Engineer: The surface our binder covers is a stretch of helices and loops on chorismate mutase from Rhodobacterales, where nonpolar side chains and prolines lie among charged residues. The binder is a 77-residue minibinder.

The target sequence is: MTRPGRDETGLHPVPPGEARSLDDIRAGIDGIDRRIIELLALRLAYVHRAADFKSDLGSVPAPERVRAMLDDRAEWAGFVGLSPDFIAPLFAQISEWFIRQQIAHWPDRNPVASESKPDPTPAPGADNRRDAP

The starting binder is: MSELVRQAKELLERYEKDESIDFFDTYDEIYELAEEEYEKYKESGGSKEFFKEFKDILYIYADLISKMAERMIRAAQ

Predicted structure:
Amino acid sequence: MTRPGRDETGLHPVPPGEARSLDDIRAGIDGIDRRIIELLALRLAYVHRAADFKSDLGSVPAPERVRAMLDDRAEWAGFVGLSPDFIAPLFAQISEWFIRQQIAHWPDRNPVASESKPDPTPAPGADNRRDAP
Amino acid sequence: MSELVRQAKELLERYEKDESIDFFDTYDEIYELAEEEYEKYKESGGSKEFFKEFKDILYIYADLISKMAERMIRAAQ
Repeated sequence: MTRPGRDETGLHPVPPGEARSLDDIRAGIDGIDRRIIELLALRLAYVHRAADFKSDLGSVPAPERVRAMLDDRAEWAGFVGLSPDFIAPLFAQISEWFIRQQIAHWPDRNPVASESKPDPTPAPGADNRRDAP
Repeated sequence: MSELVRQAKELLERYEKDESIDFFDTYDEIYELAEEEYEKYKESGGSKEFFKEFKDILYIYADLISKMAERMIRAAQ
């Protein structure tokens, strides 16, 4: 049977039940870690897109949203046999960094100040948006 | 430094130094400070200074999550 492989970034992971050596296990772990990093990069792309839709308080997770997220991740951990005591603080750290990235992704311009001061009704995508990316 | 940014920093420092202080109580308070600063930003017609101070409070809001994660890790050891 041909061993399953992903991109040849130096590793050929096999399923844990088919591992025949410690080298097989190390390759599997390295492959999983690459996938985790790739998924975090995709998560960052979603966070950047959220900021593109709203660069204001409404796009920042409110406290009740963060509470629900941490509870959900702890529950998901239990479904797959991972400790909530590990997963909850892991996702707290993920949340901290990604909220920071979201805020940092906001345009440095003053969206309200891009309009005349007598017109203080700045809606996202207002008069000067031009609709051109 | 604005008064609201100073208050947010004090809340973070208290949380860091006193393990009896609840995360979500503190988190709610910092979020309320961010709301207040954001309202000042809107009322100002988009003041660059108020927007910067609003972001400063939100960075503190994110910092508090990191401090809570440190507590959770210690508690699990």

How do they meet?

Analyst: Every structure and effect here is a computed prediction, and real binding may differ. The binder's second helix lies along the target from D56 to R67. Its third helix shares part of that patch and also covers a long face running from target D85 to W106. Each candidate is made from the best design so far, the incumbent, and compared with it.

Engineer: What happens with Y31→W, in the binder's second helix?

Analyst: Predicted affinity rises, and this candidate becomes the incumbent. The tyrosine rests against target L57, A62 and P63. Tryptophan keeps those neighbours and also reaches V60 and P61. Its broader ring plausibly covers more of this largely nonpolar stretch.

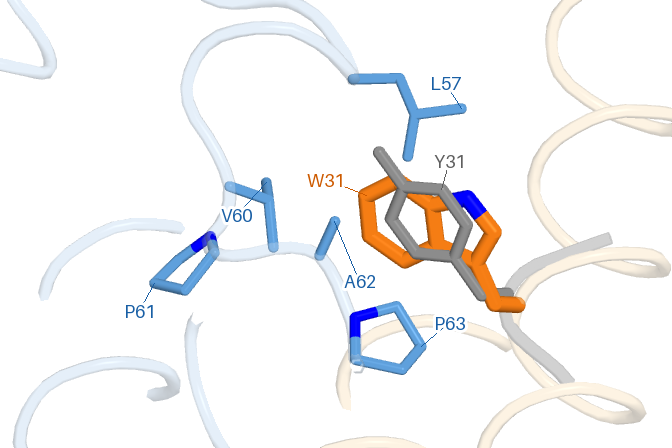
Y31→W, with the old side chain in gray, the new one in orange, and target L57, V60, P61, A62 and P63 in blue. Here and below, any dashes link polar atoms that lie close in one sampled model; some don't hold up in repeat predictions, and the text doesn't count them.

Engineer: What about S47→D, in the loop between the second and third helices?

Analyst: Predicted affinity falls, so serine stays. Neither residue keeps a lasting contact with the target, but elsewhere binder L58 loses target V60, and binder A62 loses target I99. Aspartate may alter the loop and shift the following helix, though no direct contact explains the result.

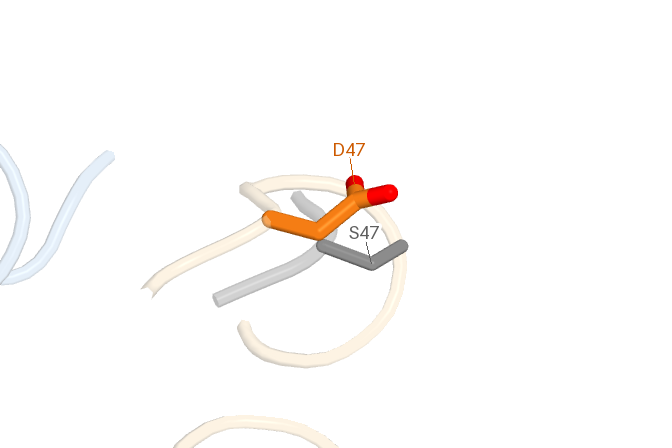
S47→D, with no target residue near enough to be drawn.

Engineer: And F24→V, in the second helix?

Analyst: It lowers predicted affinity and is dropped. Both side chains touch target R67. Binder D28 gains a salt bridge to that arginine and binder F51 meets target D108, while binder Y41 loses target V112. A small, branched valine may cover the arginine less well than a flat ring, and it is generally less suited to a helix.

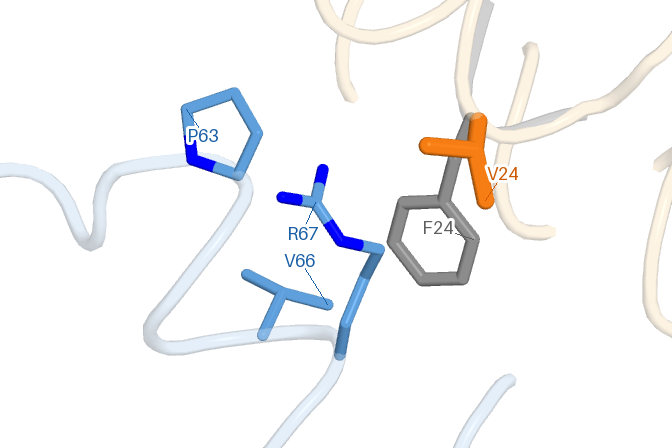
F24→V beside target P63, V66 and R67.

Engineer: How does I73→R fare, toward the end of the third helix?

Analyst: Predicted affinity is about the same. Arginine preserves the isoleucine's contact with target P89 and adds a hydrogen bond to Q93. That bond may do little more than replace bonds to water. The incumbent keeps I73.

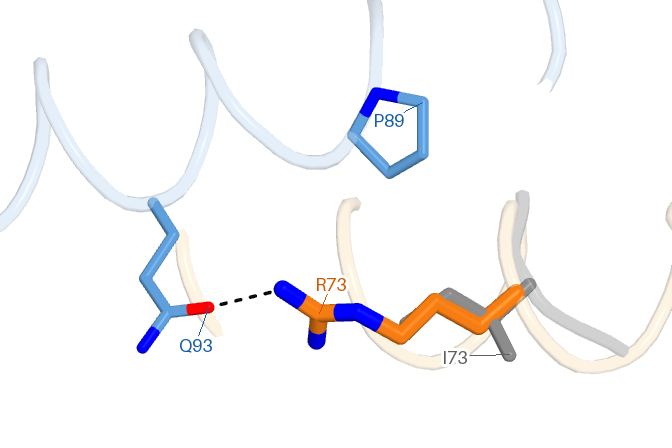
I73→R with target P89 and Q93.

Engineer: What does Y27→L do in the second helix?

Analyst: It raises predicted affinity, making Y27→L/Y31→W the incumbent. Leucine sits against target P63 and V66, just as tyrosine does. Elsewhere, binder Y41, Y61 and A62 lose contact with target V112, V60 and I99, respectively, so the contacts alone don't explain the gain. One possibility is that a compact, helix-friendly side chain fits this nonpolar spot more comfortably.

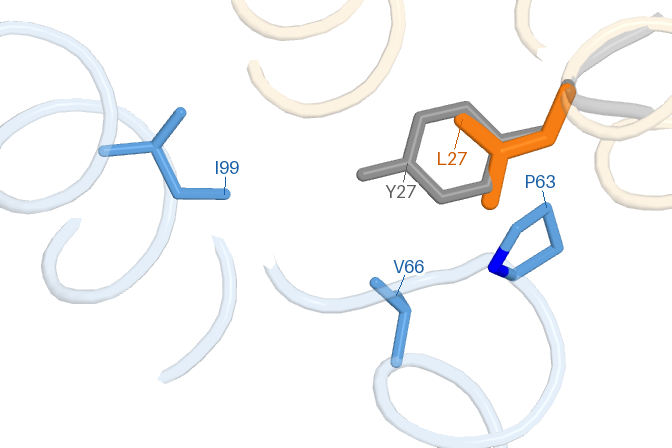
Y27→L near target P63, V66 and I99.

Engineer: What about F51→R, early in the third helix?

Analyst: Predicted affinity holds level, and F51 stays. The phenylalanine leans on target W106, whereas arginine forms salt bridges with target D56 and D108 and a hydrogen bond to the P107 backbone. Binder Y41 also gains a hydrogen bond to the target's R109 backbone and binder Y61 regains target V60, while binder Y38 loses target D56. The new interactions seem to roughly balance those given up.

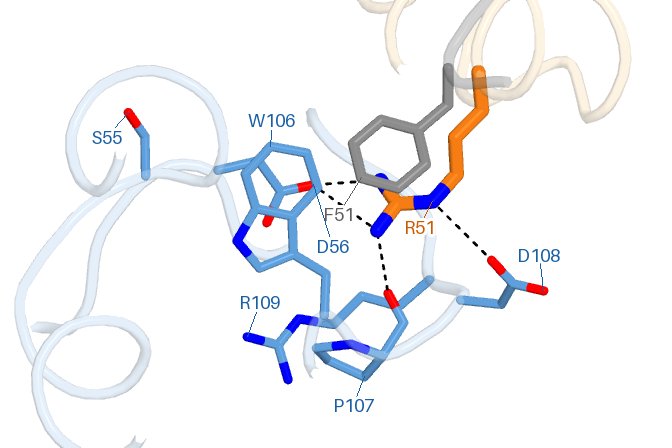
F51→R among target S55, D56, W106, P107, D108 and R109.

Engineer: And Y59→W, further along that helix?

Analyst: There is no clear change in predicted affinity. Tyrosine touches target R100 and I103, and tryptophan retains only R100. Meanwhile binder Y61 picks up target I99, and binder D63 no longer sits close to the like charge of target E96. These shifts may cancel, and Y59 remains.

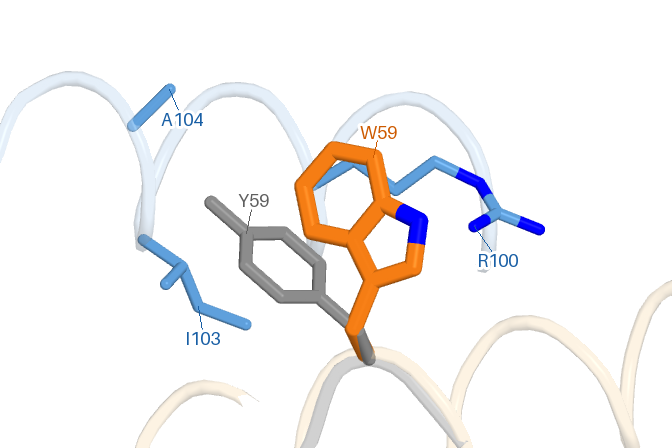
Y59→W beside target R100, I103 and A104.

Engineer: What comes of S66→K, also in the third helix?

Analyst: Predicted affinity stays about where it is. Both serine and lysine lie against target E96. Opposite charges might be expected to pair, but no salt bridge appears, which may be why lysine offers no advantage. Serine is retained.

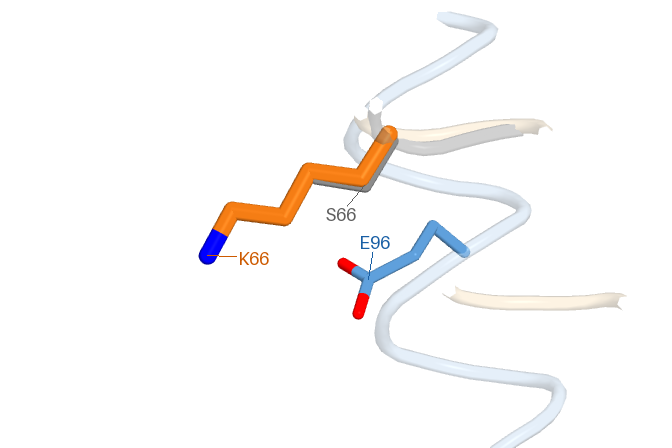
S66→K next to target E96.

Engineer: How about G46→L, in the binder's loop?

Analyst: The candidate matches the incumbent in predicted affinity and is set aside. G46 has a backbone hydrogen bond to target N110 in the starting design, but no persistent target contact in the incumbent, and leucine finds none either. Farther off, binder F23 meets target V66 without evident benefit.

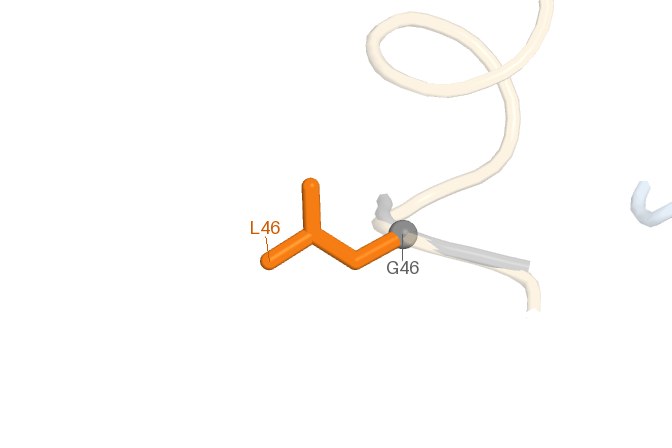
G46→L, with the old binder overlaid on the new pose and no target residue close enough to show.

Engineer: What happens with M72→R, late in the third helix?

Analyst: Predicted affinity is essentially unchanged. Methionine rests on target A88 and P89. Arginine keeps P89, gives up A88 and forms a salt bridge with D85. It looks like an even exchange of nonpolar contact for charge pairing, and M72 stays.

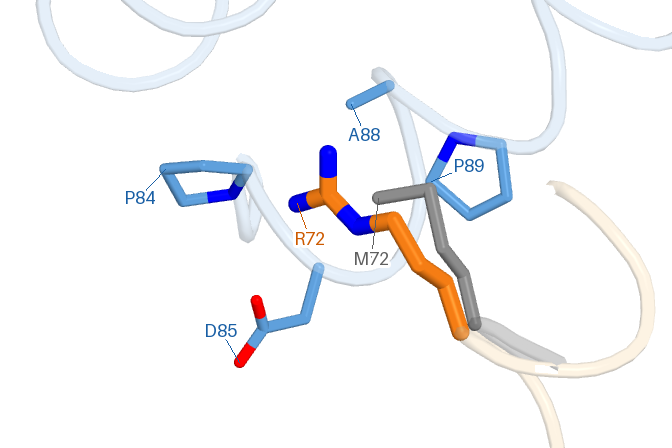
M72→R with target P84, D85, A88 and P89.

Engineer: Back in the loop, what does G46→F do?

Analyst: It leaves predicted affinity level. Like the glycine, phenylalanine has no lasting hold on the target, and binder F23 again meets target V66. The loop appears to tolerate a bulky side chain here without making use of it. Glycine carries forward.

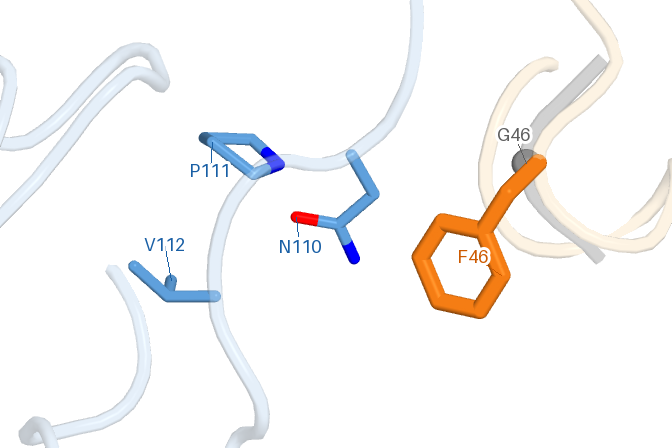
G46→F near target N110, P111 and V112.

Engineer: And Y38→R, in the second helix?

Analyst: Predicted affinity is much the same, so Y38 is kept. Tyrosine contacts target D56 and L57. Arginine makes a salt bridge to D56 while still touching L57, and binder F23 and Y41 gain target V66 and V112, respectively. Both side chains combine a carbon-rich body with a polar tip, which may let either serve at this boundary.

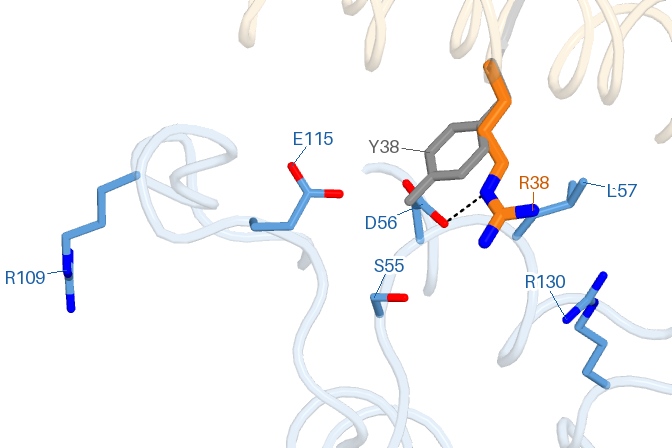
Y38→R with nearby target residues, including S55, D56, L57 and R109.

Engineer: What about W31→Y, restoring the starting residue while L27 stays?

Analyst: Predicted affinity shows no real change. Tyrosine keeps target L57, A62 and P63 but loses V60 and P61, and binder D63 is no longer close to target E96. This qualifies the earlier gain: tryptophan's extra reach may matter less once L27 is present, though the contacts don't establish why. The incumbent keeps W31.

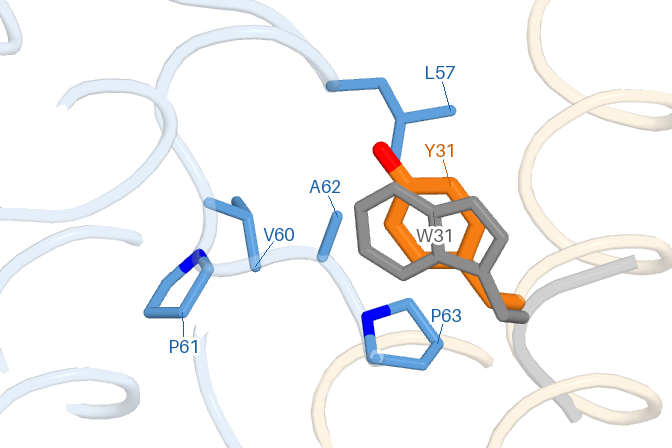
W31→Y against target L57, V60, P61, A62 and P63.

Engineer: How does F24→Y fare in the same helix?

Analyst: It comes out about even in predicted affinity, and F24 remains. In the incumbent, phenylalanine touches target V66 and R67. Tyrosine holds only R67, while neighbouring binder F23 takes up V66. Set beside the fall with valine, this suggests that a ring, or at least its bulk, is useful here.

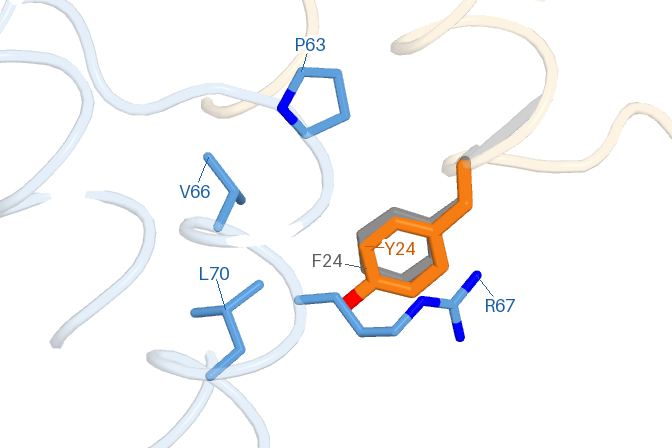
F24→Y beside target P63, V66, R67 and L70.

Engineer: What comes of K55→R, in the third helix?

Analyst: Predicted affinity holds steady. Lysine lies along target I103 and W106 and forms a salt bridge with D108. Arginine retains only I103, while binder Y41 gains target V112. Either that compensates or the lost interactions contribute little. K55 stays.

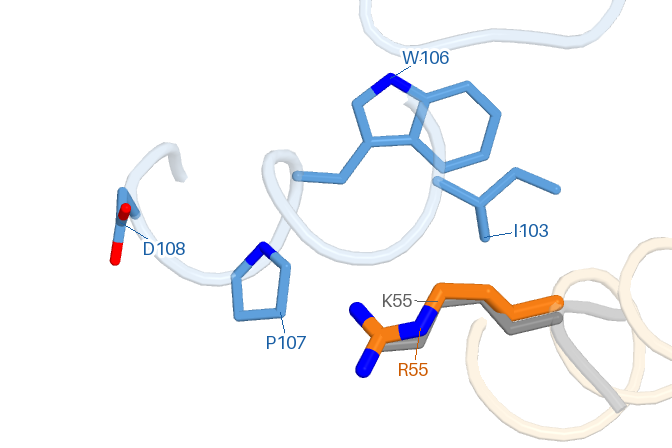
K55→R with target I103, W106, P107 and D108.

Engineer: And D63→S, midway along that helix?

Analyst: Predicted affinity neither rises nor falls appreciably. Aspartate forms a salt bridge with target R100 but sits near the negative charge of target E96. Serine removes that repulsion and makes a hydrogen bond to R100, while binder F23 and A62 gain target V66 and I99, respectively. Losing an attraction along with a repulsion may leave little net effect. D63 is retained.

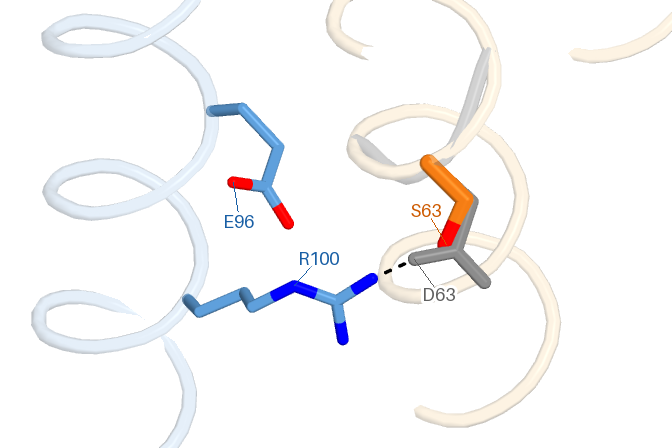
D63→S near target E96 and R100, with the old binder overlaid on the new pose.

Engineer: What does D28→H do, in the second helix?

Analyst: It makes no clear difference to predicted affinity, so D28 stays. Aspartate and histidine both rest against target P63, and no other contact changes. That contact apparently doesn't require a negative charge.

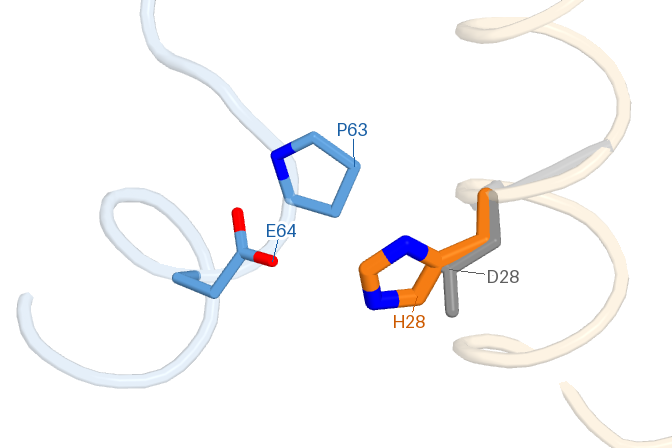
D28→H beside target P63 and E64, with the old binder overlaid on the new pose.

Engineer: Which design is best overall?

Analyst: The incumbent carrying Y27→L/Y31→W. Its predicted affinity is far above the starting design's, and its interface is modelled with confidence.

Its sequence is: MSELVRQAKELLERYEKDESIDFFDTLDEIWELAEEEYEKYKESGGSKEFFKEFKDILYIYADLISKMAERMIRAAQ

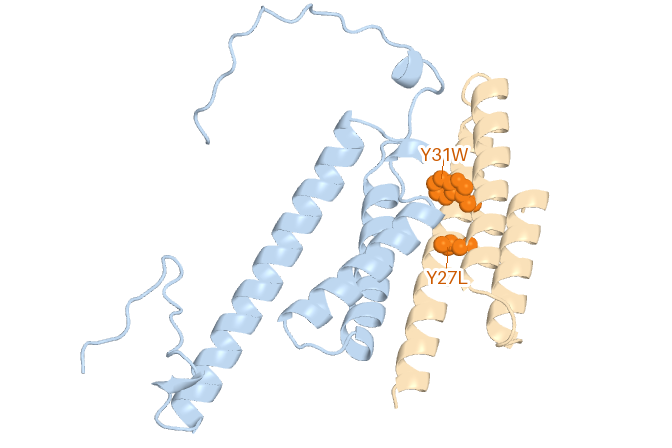
The whole final complex, with the target in pale blue, the binder in pale orange and the side chains from Y27→L/Y31→W as orange spheres.

Engineer: So what does this target want from a binder?

Analyst: The predictions favor well-fitted nonpolar side chains on the binder's second helix, facing the target from L57 to R67. That means leucine at 27 against target P63 and V66, and an aromatic ring at 24 against R67. At 31, tryptophan spans target L57 to P63, although tyrosine does about as well alongside L27.

The third helix supplies most of the remaining interface. Binder F51, F54, K55 and L58 gather around target W106, Y59 covers R100 and I103, and Y61 bonds to the P61 backbone. Further along, binder I65, M72 and I73 meet the target around A92 and P89. The modelled contacts here come mostly from large side chains with plenty of nonpolar surface, though arginine is tolerated at 51, 72 and 73, and no candidate tests F54, L58, Y61 or I65.

The predictions argue against valine at binder position 24 and aspartate at 47. They show no clear reward for extra bulk at 46, or for the new salt bridges and hydrogen bonds from 38, 51, 72 and 73. What they favor most is the fit of the side chains around target P63.